# Shaping a nanobody against an HxlR family regulator

The target is a DNA-binding HxlR family transcriptional regulator from Actinoplanes campanulatus.

Target sequence: MATDILRRVGEKWSVLLLAVLQHGPRSFNQLDRTVEGLSRRILTRTLRALEGDGLISRRPAGDRMEYALTDLGRSLLPLIVAIGEWAFEHAPQIEAARQRGGVR

Starting nanobody, numbered sequentially along the chain: QVQLVESGGGLVQAGGSLRLSCAASGRTSSIPTMGWFRQAPGKEREFVAAIFIVYDFRYYADSVKGRFTISRDNAKNTVYLQMNSLKPEDTAVYYCAAKGRFSLDFTDEKKYNYWGQGTQVTVSS

A model of the two together, with the target as the first chain:
Amino acid sequence: MATDILRRVGEKWSVLLLAVLQHGPRSFNQLDRTVEGLSRRILTRTLRALEGDGLISRRPAGDRMEYALTDLGRSLLPLIVAIGEWAFEHAPQIEAARQRGGVR
Amino acid sequence: QVQLVESGGGLVQAGGSLRLSCAASGRTSSIPTMGWFRQAPGKEREFVAAIFIVYDFRYYADSVKGRFTISRDNAKNTVYLQMNSLKPEDTAVYYCAAKGRFSLDFTDEKKYNYWGQGTQVTVSS
């Protein structure tokens, strides 16, 4: 569902896994070592969700399995970057608004 | 504008350790990523490590993973590279770099807008 994809772009671990995979395919153990602070349970759950959305694929590589970005997943990355660019460009304005109005 | 100043380079024996520092000054509040690159004589500059500040996420080149650790001190706008188990192949000028724009690519030097002067690391056999 399109609603689930909107959720993915806001999820830290989903974004970081996609970012790592843009540098090439990785096995589960490589991802576990690369994404520090992410438990193996959450890594498994997140990879299943990304695969289920068609953003990554799981494939054989010799005697192990690895994950790679699909064309669909690769096409999503520039959109995530645009949101991040907007956030960083407007961070002073957002912080100023929070100070005037409080975080309610 | 952002200015970057490296320190901590030197001569060390193989198997030894060094810690590099990179102090950032200027408009540092808008920096999404800081990292380290290195250039050995006669070779292209290559990615070493980066820290994606908003997620406190660290990414390493395969050649240094497990031996090098990138870290930062937000209060001092300083990034460190702890280099352990050094090899002669690690001999290079090490450059601190920072992005002026958000991106998810860590290794492409063209995405880094600010560069330090470099500090020499020499690892003898």
């Amino acid at each position: 569902m399109a609603t689930d994809i909107l959720r993915r772009v806001g999820e830290k671990w989903s974004v970081l896994l996609l970012a790592v995979l843009q540098h090439g395919p990785r096995s589960f153990n490589q991802l576990d070592r690369t994404v520090e602070g992410l438990s193996r349970r959450i890594l498994t759950r997140t990879l299943r969700a990304l695969e289920g959305d068609g953003l990554i694929s799981r494939r054989p590589a010799g005697d192990r399995m690895e994950y790679a970005l699909t064309d669909l997943g690769r096409s999503l990355l520039p959109l995530i970057v645009a949101i991040g660019e907007w956030a960083f460009e407007h961070a002073p304005q957002i912080e100023a608004a929070r100070q005037r109005g409080g975080v309610r | 504008q952002v200015q970057l100043v490296e320190s901590g380079g030197g001569l060390v024996q193989a198997g030894g350790s060094l810690r590099l520092s990179c102090a950032a000054s200027g408009r540092t509040s808008s920096i999404p990523t800081m990292g380290w690159f290195r250039q050995a004589p006669g070779k292209e500059r290559e990615f070493v490590a980066a820290i994606f500040i908003v997620y406190d996420f660290r990414y390493y080149a395969d050649s240094v993973k497990g031996r090098f650790t990138i870290s930062r001190d937000n209060a001092k706008n300083t990034v460190y590279l702890q280099m352990n188990s050094l090899k002669p192949e690690d001999t290079a000028v090490y450059y601190c770099a920072a992005k002026g724009r958000f991106s998810l690519d860590f290794t492409d030097e063209k995405k880094y807008n600010y560069w330090g002067q470099g500090t020499q690391v020499t690892v003898s056999s």

All structures and binding effects here are computed predictions, not measurements.

## The CDR3 and CDR2 contacts

Q: Does F102K+F106Y+T107S weaken predicted binding?

A: Yes, severely. The binder's Phe102, in CDR3, originally lies against target Val81, Gly84, Glu85 and Phe88, but the variant cannot be placed reliably. Lysine may suit that largely nonpolar patch poorly, though any of the three replacements could contribute.

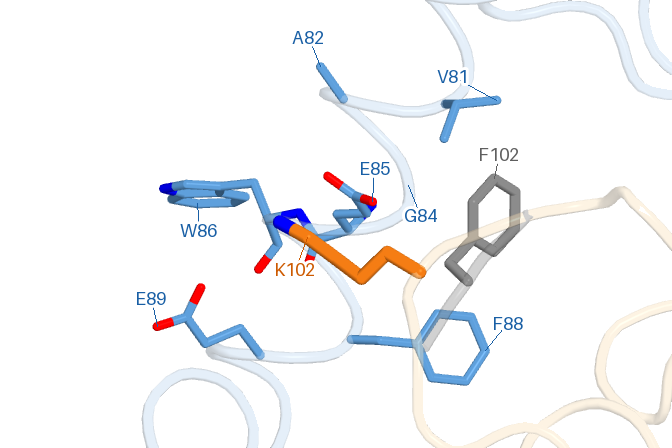
F102K laid onto the earlier pose near target Val81, Gly84, Glu85 and Phe88, with the old side chain gray, the new one orange and target residues blue. Each close-up shows one of several predicted models, with close polar atoms joined by dashes; the description keeps to bonds found in a majority of the models.

Q: What does F57T do to the binder's predicted affinity?

A: It lowers it. In CDR2, Phe57 covers target Leu16, Val20, Thr34 and Val35, whereas threonine meets only Trp13 and Leu16. The binder also loses contacts with target His23 and Arg26. Threonine is probably too small to span the patch.

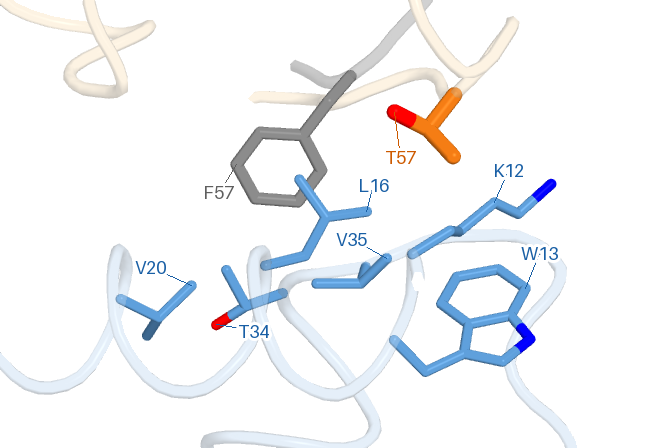
F57T beside target Trp13, Leu16, Val20, Thr34 and Val35.

Q: Going by the predictions, would I regret ordering Y55H?

A: Probably; modelled binding gets worse. The binder's Tyr55 rests on target Lys12, Val15 and Leu16, and histidine keeps only Lys12. Its smaller, more polar ring seems a poorer partner for the two hydrophobic residues.

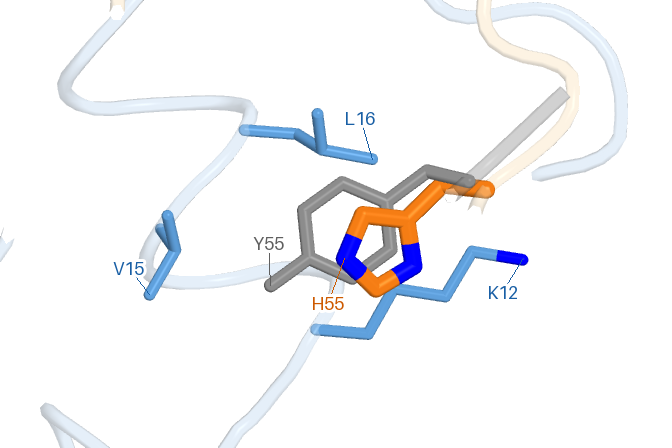
Y55H beside target Lys12, Val15 and Leu16.

Q: Is I31G+L104V+F106M expected to outperform the running best?

A: No, it falls far short. The binder's Leu104 nestles among target Val15, Ala19, Ile80 and Val81, with a backbone hydrogen bond to Gln22, while its Ile31 and Phe106 only graze the target. The variant has no dependable pose. Valine may lack the reach, but this trial does not isolate it.

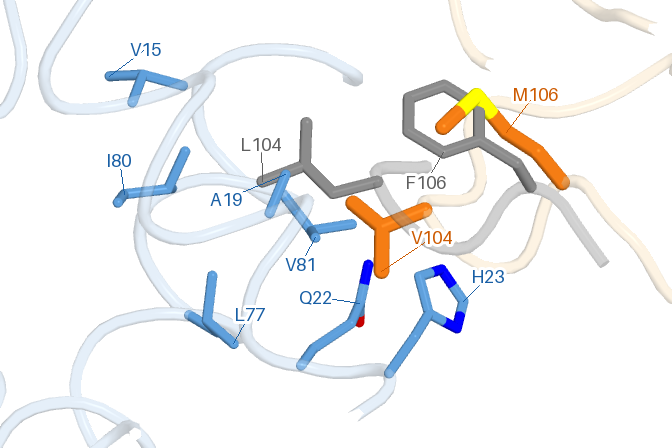
L104V+F106M near target Val15, Ala19, Gln22, His23, Ile80 and Val81.

Q: Does Y59F+D105A make this a better binder in the model?

A: No, a worse one. The binder's Tyr59 touches target Val20, His23 and Thr34 and hydrogen-bonds to Arg26; phenylalanine retains only Thr34. Binder Phe57 and Thr107 also lose contacts, while position 105 stays peripheral. The missing hydroxyl is a plausible cause, although D105A may contribute.

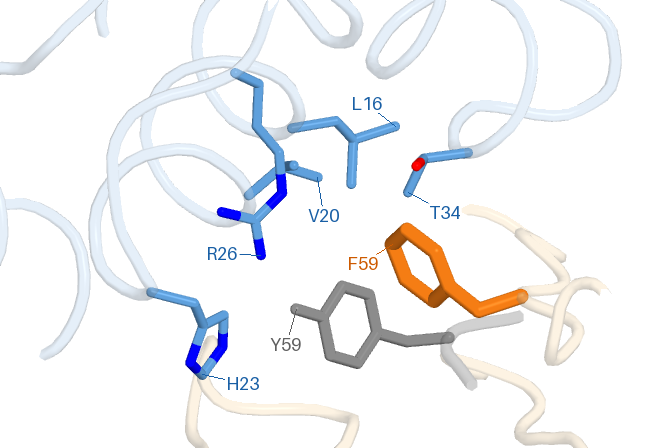
Y59F near target Val20, His23, Arg26 and Thr34.

Q: Does F57M+S103G compromise predicted binding relative to the running best?

A: Yes, it does. Methionine keeps target Leu16 but trades Val20, Thr34 and Val35 for Lys12 and Trp13, and glycine gives up a faint touch on Val81. Binder Arg58 and Tyr60 gain contacts with target Glu36, apparently too little to offset this and further losses at binder Tyr55 and Tyr59.

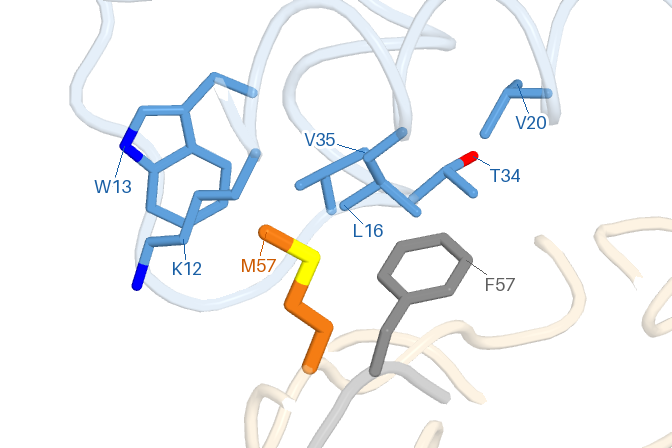
F57M among target Lys12, Trp13, Leu16, Val20, Thr34 and Val35.

Q: Does Y55S weaken modelled binding?

A: Yes. Serine keeps none of the tyrosine's contacts with target Lys12, Val15 and Leu16, and the binder's Phe52 also leaves target Leu16. Together with Y55H, this suggests that the position needs a large side chain with ample nonpolar surface.

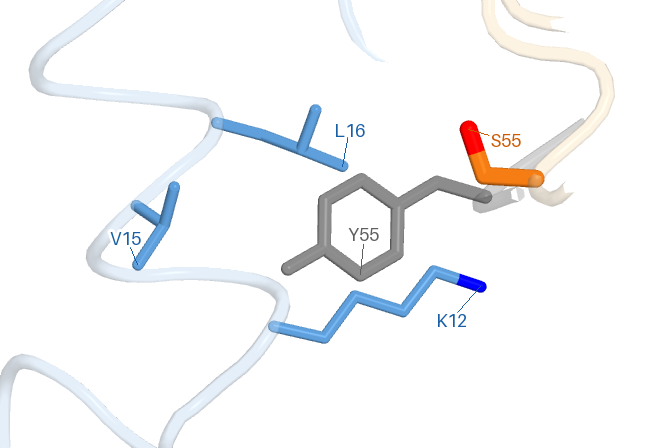
Y55S near target Lys12, Val15 and Leu16.

Q: What does Y59H+L104I do to computed affinity?

A: It lowers it sharply, and no trustworthy bound arrangement emerges. Histidine may not reach target Arg26 as tyrosine does, and isoleucine, branching closer to the backbone, may fit poorly between target Ala19 and Val81. The two effects cannot be separated.

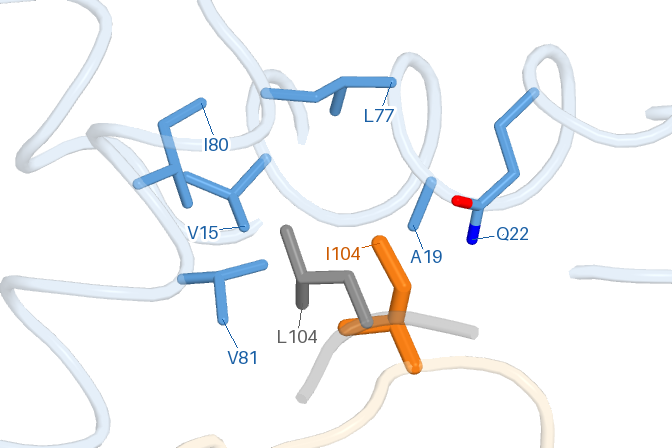
L104I among target Val15, Ala19, Gln22, Ile80 and Val81.

## The rim and the loops around it

Q: Would I regret ordering V54I+R58K, judging by predicted binding?

A: Not really; it is about unchanged, and the starting design remains the running best. Isoleucine leans on target Phe88 as valine does, and lysine, like arginine, only brushes target Thr34. Both replacements preserve the side chain's chemistry, which may explain the tolerance.

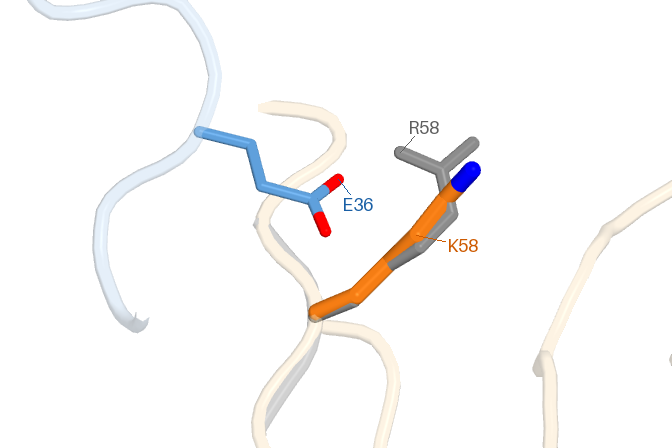
R58K near target Glu36.

Q: Is it fair to say that K99Q outperforms the running best in predicted binding?

A: Yes, and it becomes the new running best. Neither lysine nor glutamine at this CDR3 position makes lasting contact with the target, so the contacts do not explain the gain. Removing the charge might help the loop settle.

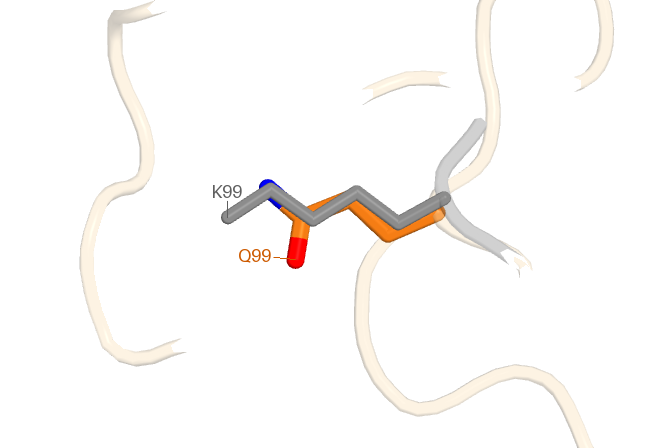
K99Q, with no target residue close enough to be drawn.

Q: Does adding Y55L+L104G make a better binder in the model?

A: No, a far worse one, with no reliable placement. Glycine removes the side chain that sits among target Val15, Ala19, Ile80 and Val81, while leucine replaces the ring lying on target Lys12 and Leu16. Both changes probably cost hydrophobic packing.

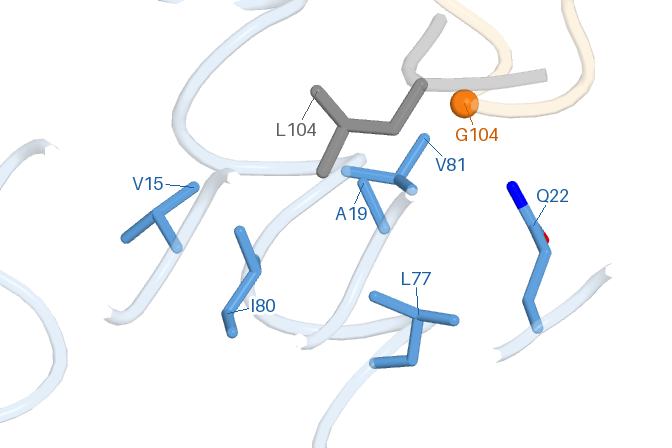
L104G near target Val15, Ala19, Ile80 and Val81.

Q: Does P32L compromise predicted binding relative to the running best?

A: Yes. This CDR1 position still meets target Phe88, but binder Phe52 loses target Leu16 and binder Phe57 loses target Thr34. The bulkier leucine may nudge CDR2 out of place.

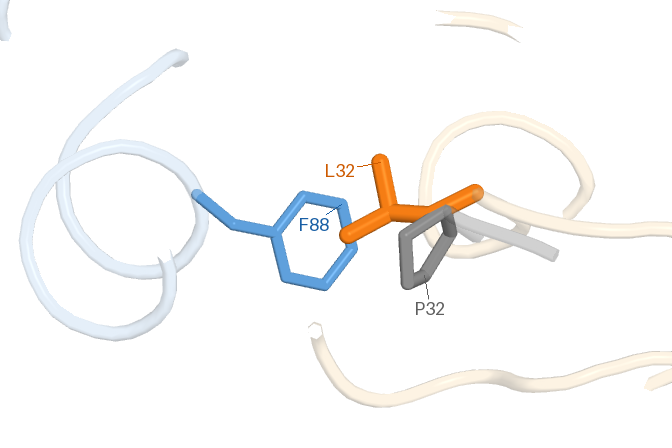
P32L beside target Phe88.

Q: Is D105P expected to weaken binding?

A: Yes, greatly. The binder's Asp105 only skims target Gln22 and His23, yet with proline the model finds no convincing pose. Proline restricts the backbone and lacks an amide hydrogen, so it may distort CDR3 just where binder Leu104 hydrogen-bonds to target Gln22.

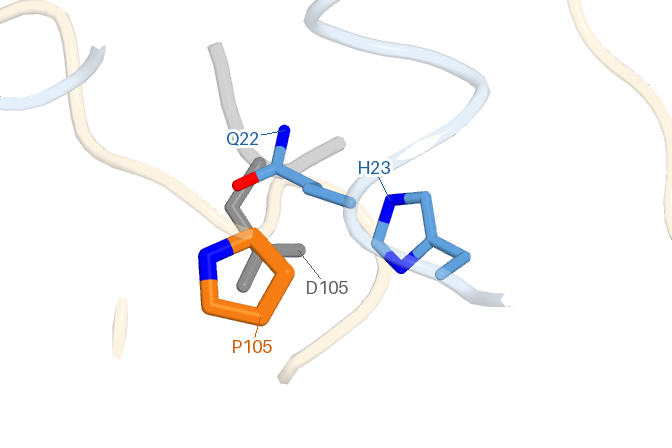
D105P laid onto the earlier pose, near target Gln22 and His23.

Q: What does S30N do to predicted affinity?

A: Nothing meaningful, and it is not kept. Asparagine stays at the fringe in CDR1, lightly touching target Phe88 and now Ala91. The binder's framework Lys65 loses its hydrogen bond to the backbone of target Arg33, at no evident cost.

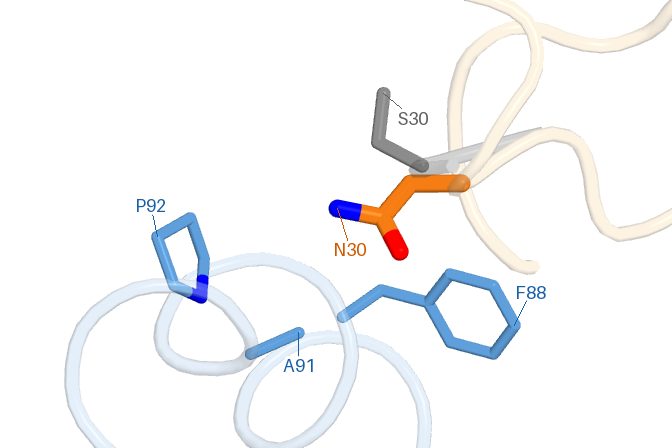
S30N near target Phe88, Ala91 and Pro92.

## The target's Phe88 patch and neighboring helices

Q: On predicted binding, is S29L+V54S+F102W an order I would regret?

A: No, it improves binding, and all three replacements join K99Q in the running best. Binder Trp102 keeps the contacts with target Val81, Gly84, Glu85 and Phe88. Binder position 54 lets go of target Phe88, and position 29 still only grazes it. The broader tryptophan ring may cover the patch better, but no variant tests it alone.

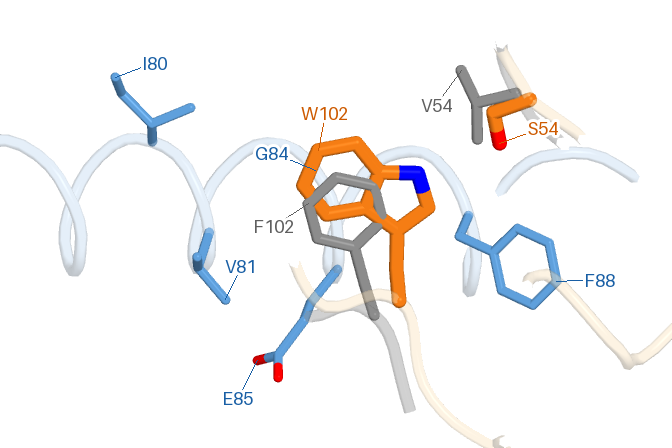
F102W+V54S near target Val81, Gly84, Glu85 and Phe88.

Q: Does I31L+Y59R+L104I outperform the running best in modelled binding?

A: No, it underperforms badly and its pose is uncertain. Binder Ile31 is marginal, but Tyr59 and Leu104 are both well engaged. Arginine would bring positive charge near target Arg26, and isoleucine changes the shape facing target Ala19 and Val81; either could be responsible.

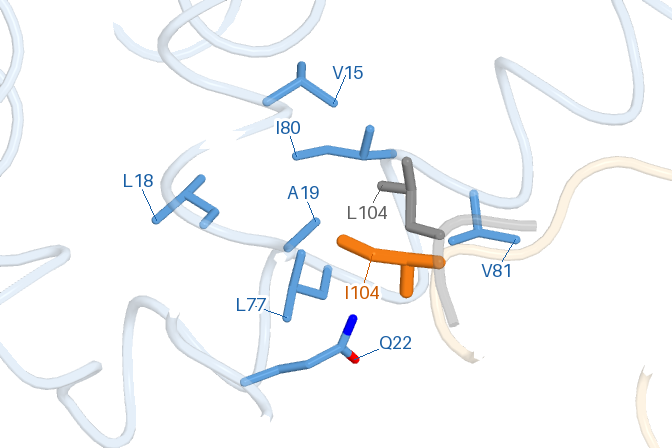
L104I laid onto the earlier pose, among target Val15, Ala19, Ile80 and Val81.

Q: Is F57L+L104F predicted to make a better binder?

A: No, a much worse one. Binder Phe104 swaps target Ile80 for Leu77, and CDR3 gains hydrogen bonds to target Gln22 and His23. In CDR2, however, Leu57 gains target Val20 but loses Thr34 and Val35, binder Tyr59 loses target Val20 and Thr34, and binder Asp56 approaches the like-charged target Glu36. The new contacts seem to come at the expense of the overall fit.

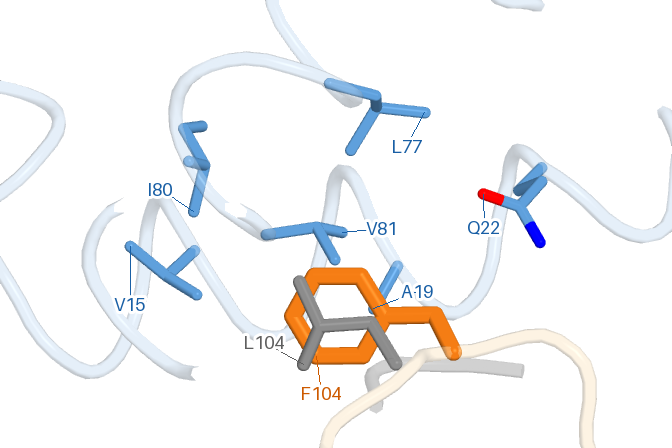
L104F among target Val15, Ala19, Gln22, Leu77, Ile80 and Val81.

Q: Does P32A+K111L compromise predicted binding relative to the running best?

A: No, it is an improvement, and both replacements are kept. Binder Ala32 rests on target Phe88 as proline does, and position 111 in CDR3 has no stable target contact before or after. The contacts do not reveal which replacement helps, or why.

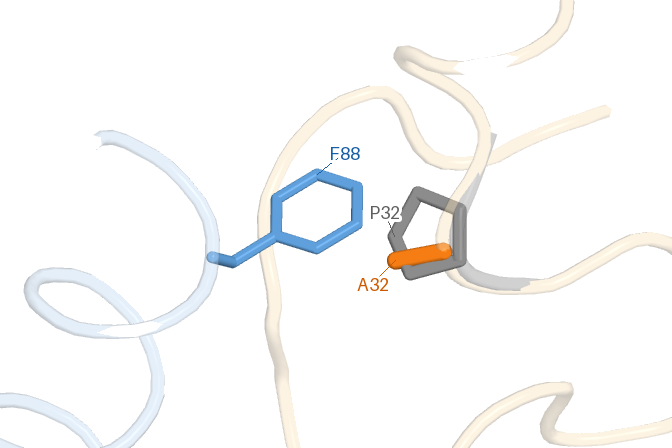
P32A beside target Phe88.

## The whole interface

The overall best design carries S29L+P32A+V54S+K99Q+F102W+K111L. It is predicted to bind far better than the start, and its interface is modelled with confidence.

Final sequence: QVQLVESGGGLVQAGGSLRLSCAASGRTLSIATMGWFRQAPGKEREFVAAIFISYDFRYYADSVKGRFTISRDNAKNTVYLQMNSLKPEDTAVYYCAAQGRWSLDFTDEKLYNYWGQGTQVTVSS

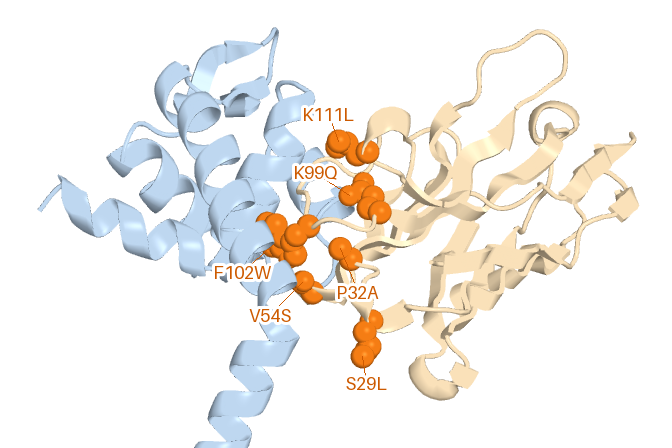
The final complex, with the target pale blue, the binder pale orange and side chains that differ from the start as orange spheres.

The predictions favor a binder that covers the target's helices with closely fitting hydrophobic side chains. In CDR3, that means a large aromatic at 102, against target Val81, Gly84, Glu85 and Phe88, and leucine at 104, among target Val15, Ala19, Ile80 and Val81. In CDR2, they favor Tyr55 on target Lys12, Val15 and Leu16, Phe57 on target Leu16 and Val35, and Tyr59 on target Thr34. A compact residue at binder position 32 suits target Phe88.

Polar links complete the modelled interface. Binder Arg101 forms a salt bridge with target Glu85, binder Lys65 engages target Glu36 and the Arg33 backbone, and binder Leu104 keeps its backbone hydrogen bond to target Gln22. Away from the contacts, glutamine is preferred to lysine at binder position 99.

The predictions argue against smaller side chains at binder positions 55 and 57, leucine at 32 and proline at 105. They also discourage lysine at 102 and replacing Tyr59 or Leu104, although those changes appear only in combination with others.